Our target is a glyoxalase/bleomycin resistance protein/dioxygenase, with this sequence: MTANTTTATETEAALNIDGEHIFHLAIPTDDIDAAEAFYIDGMGAKKARRKDDRLTMDFYGDQIVCHKASPEDIDEDVTMYPRHFGMTFTDEADFEALVERAETHDLPFFEEPMRRFEGEHDEHRTFFLRDPSNNLLEFKWYENNENMY

We start from this antibody Fv: VH: DVQLQESGPSLVKPSQTLSLTCSVTGDTILVQTLSWIRKFPGNRLEYMGFVDFEGEAEYNPSLKSRISITRDTSKNQYYLDLNSVTTEDTATYYCANQIAYYWGQGTLVTVSA VL: DIVLTQSPATLSVTPGNSVSLSCRASQSVSRYLHWYQQKSHESPRLLIKYISKLLSGIPSRFSGSGSGTDFTLSINSVETEDFGMYFCQQSYSLPWTFGGGTKLEIK

Every structure and outcome here comes from computation, not from measurement. Numbering runs sequentially along each chain, and residues without a chain label belong to the target.

The antibody straddles the target's stretch from E111 to E118. Heavy-chain F53 nestles among M80, M114 and F128, while heavy-chain D52 and E54 pair with R116. The light chain reaches a helix carrying E96, E100 and E103.

## Mutant 1

We change F to I at heavy-chain position 53, Q to E at heavy-chain 98, and Y to G at light-chain 92. The predicted consequence is greatly weakened binding. No reliable pose emerges, so we cannot inspect new contacts. Losing the ring against M80 and F128 may hurt, as may placing an acid near E112.

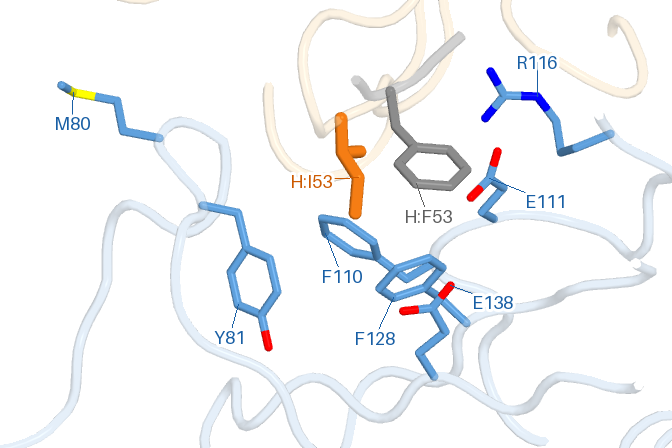
F to I at heavy-chain 53, old side chain gray and new orange, with target residues including M80 and F128 in blue. Each close-up shows one of several predicted models, with close polar atoms joined by dashes; only those that persist from model to model count as bonds in the text.

## Mutant 2

We change Q to N at heavy-chain position 98, S to R at light-chain 30, and Y to R at light-chain 50. Our calculations indicate that this favors complex formation. Light-chain R30 pairs with E92, where serine only grazed E96. Light-chain R50 replaces tyrosine's hydrogen bond with salt bridges to E103 and E112, and heavy-chain N98 hydrogen-bonds to E111. Positive charge seems to suit this acidic surface. This becomes the running best.

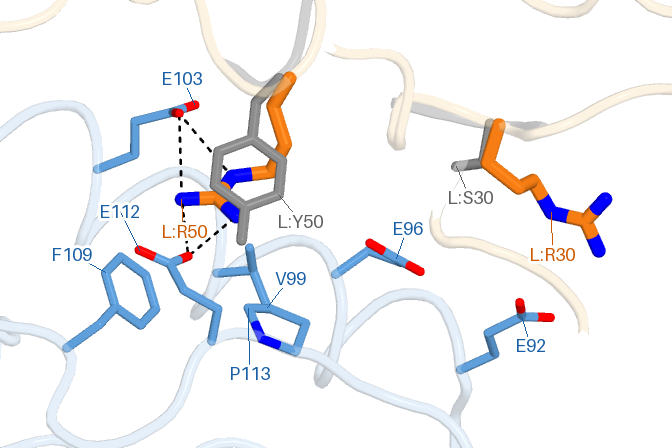
Y to R at light-chain 50 and S to R at 30, with target E92, E103 and E112.

## Mutant 3

With Y to E at heavy-chain position 101, L to F at light-chain 33, and W to Y at light-chain 96, predicted affinity improves. Direct contacts don't explain it: heavy-chain 101 loses its hydrogen bond to E112, light-chain 96 leaves M114, and light-chain 33 still makes no lasting contact. Heavy-chain T33 now rests against M114, so the benefit may be indirect. We carry all three substitutions forward.

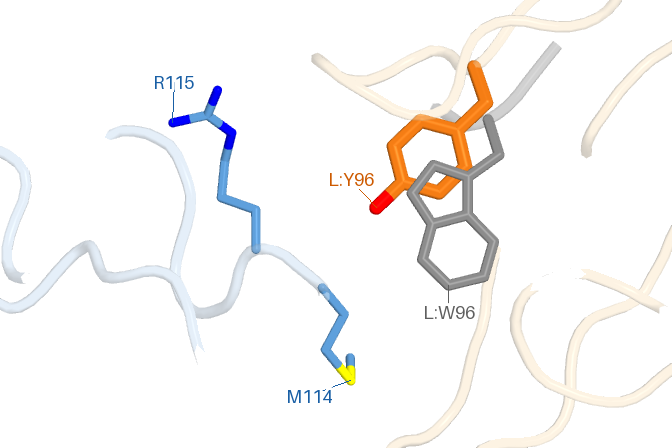
W to Y at light-chain 96, with target M114 and R115.

## Mutant 4

We change F to T at heavy-chain position 53, R to L at light-chain 50, and S to T at light-chain 93. The modelled consequence is much weaker binding. Threonine appears too small for the phenylalanine's pocket, and leucine cannot form salt bridges with E103 and E112. Light-chain 93 keeps its hydrogen bond to E118.

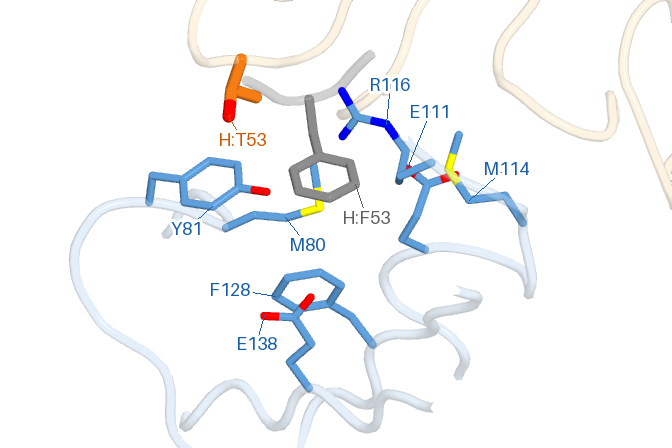
F to T at heavy-chain 53, with target M80, Y81 and F128.

## Mutant 5

We change N to Q at heavy-chain position 98, R to S at light-chain 30, and R to Y at light-chain 50, undoing mutant 2. Our calculations indicate that this disfavors the complex. Glutamine regains M114, but the arginines' salt bridges disappear, again suggesting that charge pairing matters.

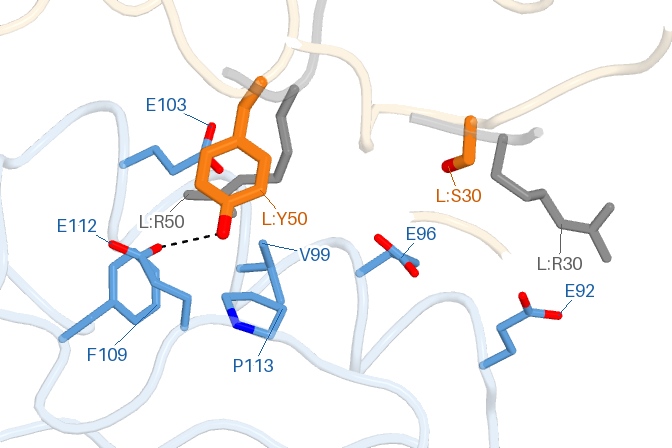
R to Y at light-chain 50 and R to S at 30, with target E92, E103 and E112.

## Mutant 6

With light-chain substitutions R to P at position 31, K to M at 49, and R to F at 50, computed affinity declines sharply. Phenylalanine lies against E112 and P113, but light-chain 49 and 50 lose their salt bridges. Light-chain R30 also releases E92, perhaps because proline constrains its loop.

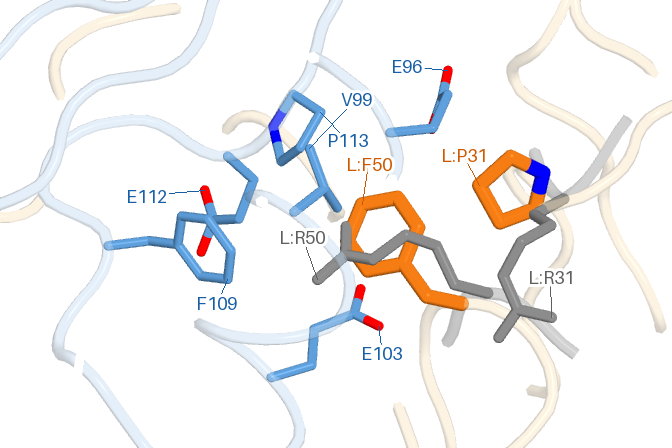
R to F at light-chain 50 and R to P at 31, with target E103, E112 and P113.

## Mutant 7

We change T to Y at heavy-chain position 33, D to R at heavy-chain 52, and Y to M at light-chain 32. The expected consequence is far weaker binding. Heavy-chain 33 loses its hydrogen bonds to E111. The arginine pairs with E111 but brings positive charge beside R116, and neighbouring heavy-chain F53 loses part of its packing. Methionine cannot keep tyrosine's hydrogen bonds to E96 and R125.

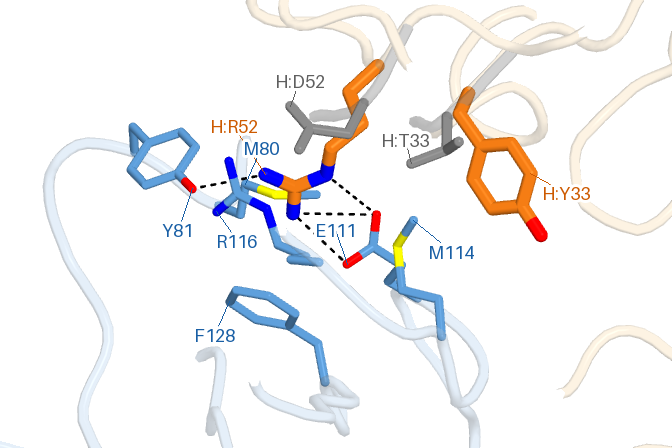
D to R at heavy-chain 52 and T to Y at 33, with target E111, M114 and R116.

## Mutant 8

We change I to A at heavy-chain position 29, D to N at heavy-chain 52, and Y to E at light-chain 32. Our calculations strongly disfavor this complex. Alanine falls short of V78 and F110, and asparagine gives up the R116 salt bridge. Glutamate pairs with R125 but sits near E96, which probably repels it.

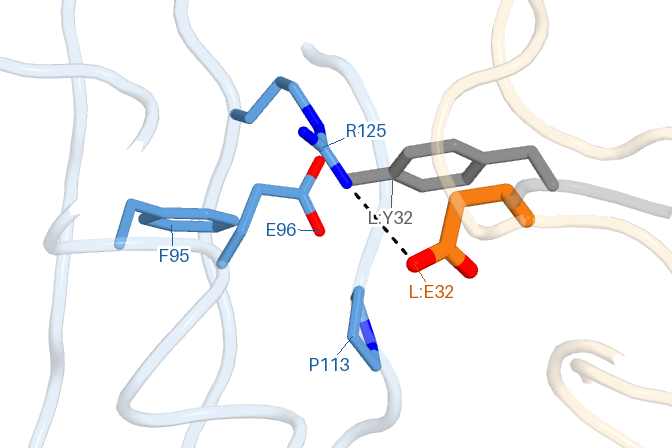
Y to E at light-chain 32, with target E96 and R125.

## Mutant 9

With E to A at heavy-chain position 56, L to W at light-chain 94, and Y to N at light-chain 96, predicted affinity declines. Locally, little explains this: alanine still meets F117, tryptophan adds packing against E118, and asparagine loses only a glancing contact with R115. The cost may lie with heavy-chain T33, which loses M114 and its backbone bond to E111.

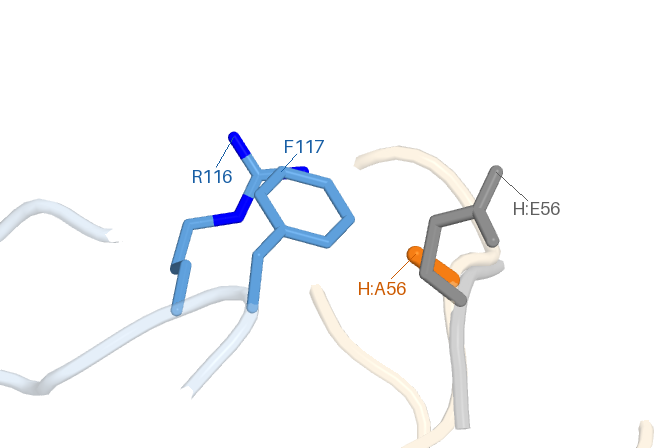
E to A at heavy-chain 56, with target R116 and F117.

## Mutant 10

We change I to G at heavy-chain position 29, I to L at heavy-chain 99, and R to Y at light-chain 50. The computed consequence is weakened binding. Leucine keeps contact with E112, so the likelier costs are glycine's lost packing around V78 and F110 and tyrosine's lack of charge beside E103 and E112.

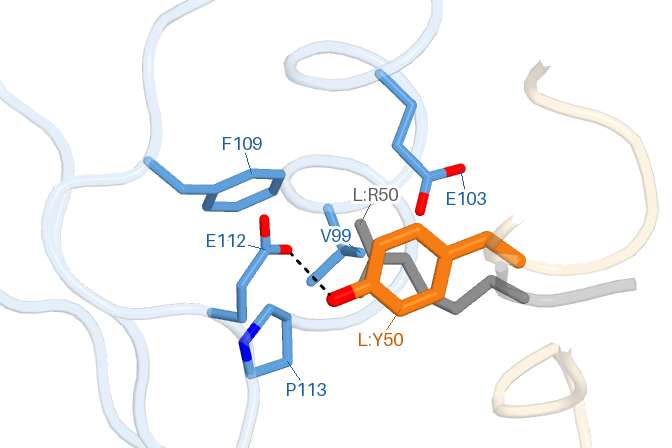
R to Y at light-chain 50, with target E103, E112 and P113.

## Mutant 11

We change E to Q at heavy-chain position 58, R to I at light-chain 31, and K to N at light-chain 53. Our calculations indicate that this favors the complex. Glutamine keeps the hydrogen bonds to the backbone of F117 and E118 and settles against them, perhaps more easily without a negative charge. Isoleucine covers E96 and V99, where arginine only brushed E103. Asparagine gives up a bridge to D106, but light-chain R30 and K49 gain bridges to E96 and E103, respectively. This becomes the running best.

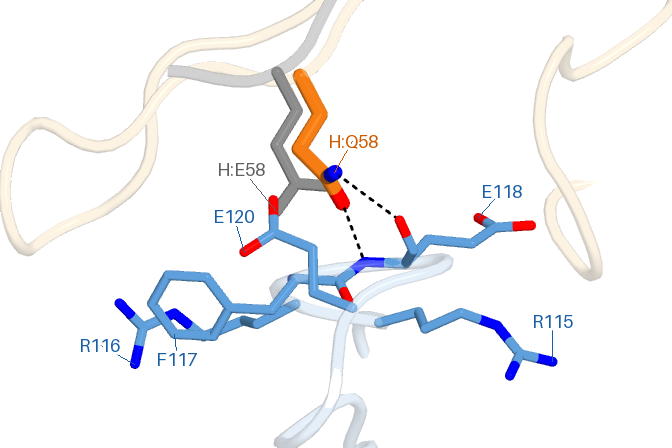
E to Q at heavy-chain 58, with target F117 and E118.

## Mutant 12

With N to R at heavy-chain position 98, Y to R at light-chain 32, and L to F at light-chain 94, modelled affinity falls steeply. The arginines find E111 and E103, but the antibody shifts, light-chain 32 leaves E96 and R125, and light-chain 94 leaves E118. Extra salt bridges apparently cannot repay a disturbed fit.

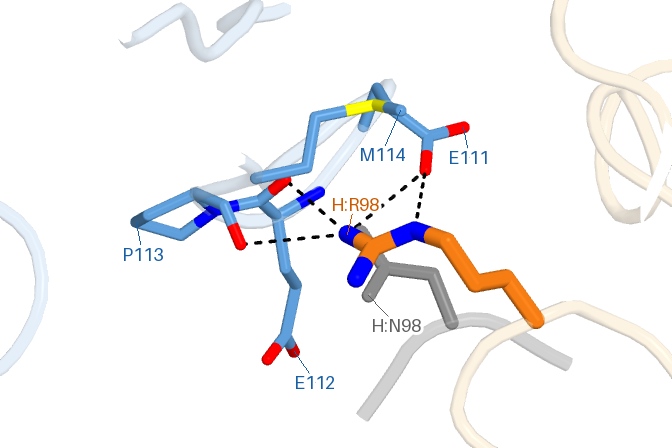
N to R at heavy-chain 98, with target E111 and E112.

## Mutant 13

We change F to W at heavy-chain position 53, Y to L at light-chain 32, and N to D at light-chain 53. The predicted consequence is much weaker binding. Tryptophan keeps the pocket contacts, so suspicion falls on leucine, which loses the E96 hydrogen bond, and aspartate, which puts like charge beside E103.

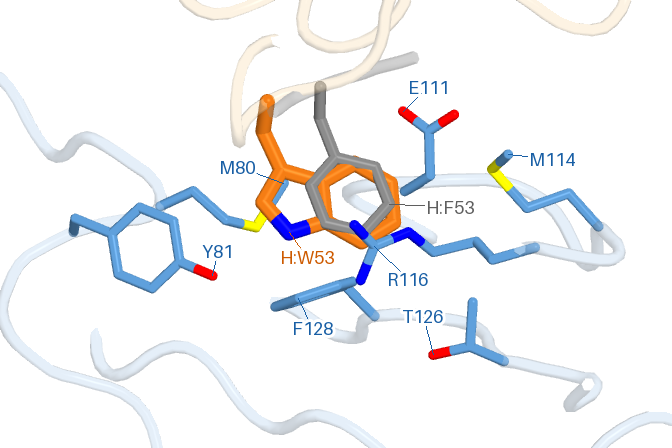
F to W at heavy-chain 53, with target M80, M114 and F128.

## Mutant 14

We change F to Y at heavy-chain position 50, Q to Y at heavy-chain 58, and R to F at light-chain 50. In our calculations, this strongly disfavors complex formation. Heavy-chain Y50 gains a bond to the R115 backbone. That seems too little to offset heavy-chain 58 leaving F117 and E118 and light-chain 50 losing its salt bridges.

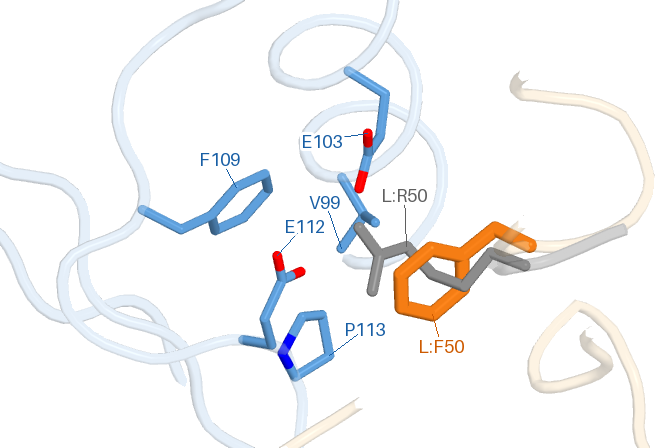
R to F at light-chain 50, with target V99, E103 and E112.

## Mutant 15

With Q to E at heavy-chain position 58, E to R at heavy-chain 101, and R to Y at light-chain 50, expected affinity declines. Heavy-chain 101 makes no lasting contact either way. Heavy-chain 58 moves its packing from F117 and E118 to R116, and tyrosine offers E112 a hydrogen bond in place of a salt bridge. Either could contribute.

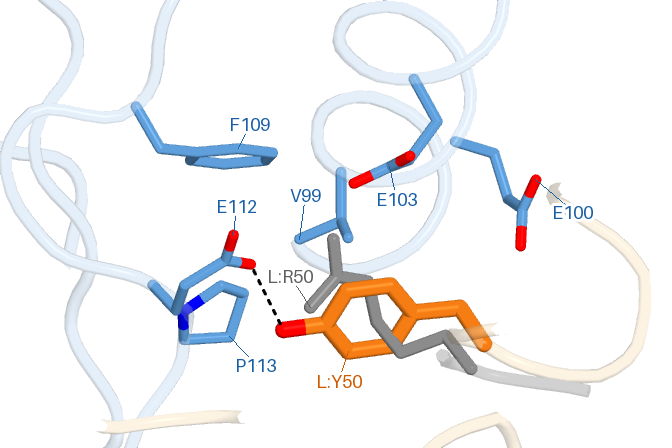
R to Y at light-chain 50, with target V99, E103 and E112.

## Mutant 16

In the light chain, we change R to K at position 30, I to V at 31, and Y to G at 32. The computed consequence is greatly weakened binding. Lysine keeps the E92 bridge but misses E96, and valine and glycine lose steady contact altogether. This loop seems to need enough bulk to reach the helix.

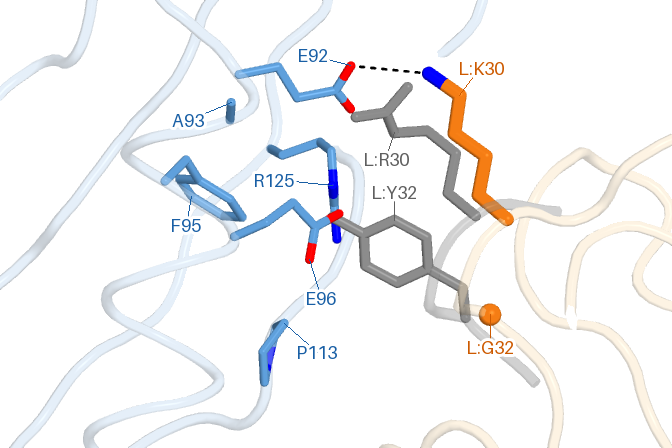
R to K at light-chain 30 and Y to G at 32, with target E92, E96 and R125.

## Mutant 17

We change Q to E at heavy-chain position 58, R to S at light-chain 30, and R to Y at light-chain 50. Our calculations indicate that this strongly disfavors the complex. Heavy-chain 58 loses E118, and the arginines' salt bridges give way to hydrogen bonds. Mutant 15 shares two of these substitutions and suffers less, which hints that light-chain R30 matters.

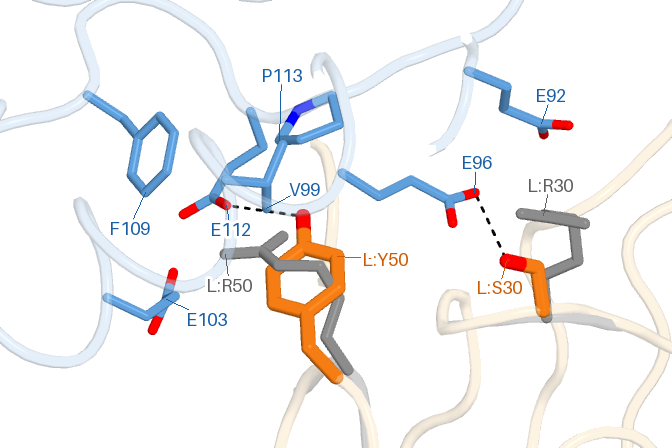
R to Y at light-chain 50 and R to S at 30, with target E92, E96 and E112.

## What this target wants

The overall best is mutant 11, which also carries the substitutions of mutants 2 and 3 and is predicted to bind far better than the start. Here is its sequence: VH: DVQLQESGPSLVKPSQTLSLTCSVTGDTILVQTLSWIRKFPGNRLEYMGFVDFEGEAQYNPSLKSRISITRDTSKNQYYLDLNSVTTEDTATYYCANNIAEYWGQGTLVTVSA VL: DIVLTQSPATLSVTPGNSVSLSCRASQSVRIYFHWYQQKSHESPRLLIKRISNLLSGIPSRFSGSGSGTDFTLSINSVETEDFGMYFCQQSYSLPYTFGGGTKLEIK

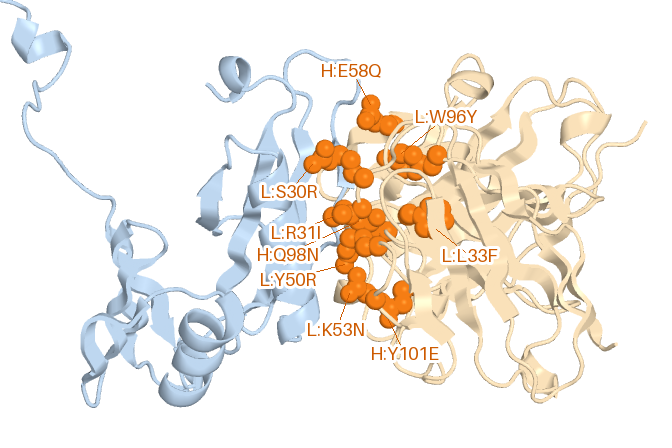
The final complex, target pale blue and binder pale orange, with side chains that differ from the start as orange spheres.

Because the substitutions come in groups, each position's role is an inference. On the light chain, the predictions favor positive charge at positions 30, 49 and 50, facing the target's E92, E96, E103 and E112. Beside these, they favor a hydrophobic isoleucine at light-chain 31 and a tyrosine at light-chain 32 that both packs and hydrogen-bonds.

On the heavy chain, they favor aromatic F53 in the pocket, acidic D52 and E54 beside target R116, compact polar T33 and N98 at target E111, and neutral Q58 along target F117 and E118.

They disfavor designs that shrink the pocket's aromatic residue, replace light-chain Y32, strip the charge from light-chain R30 or R50, or put like charges beside the target's E96, E103 or R116.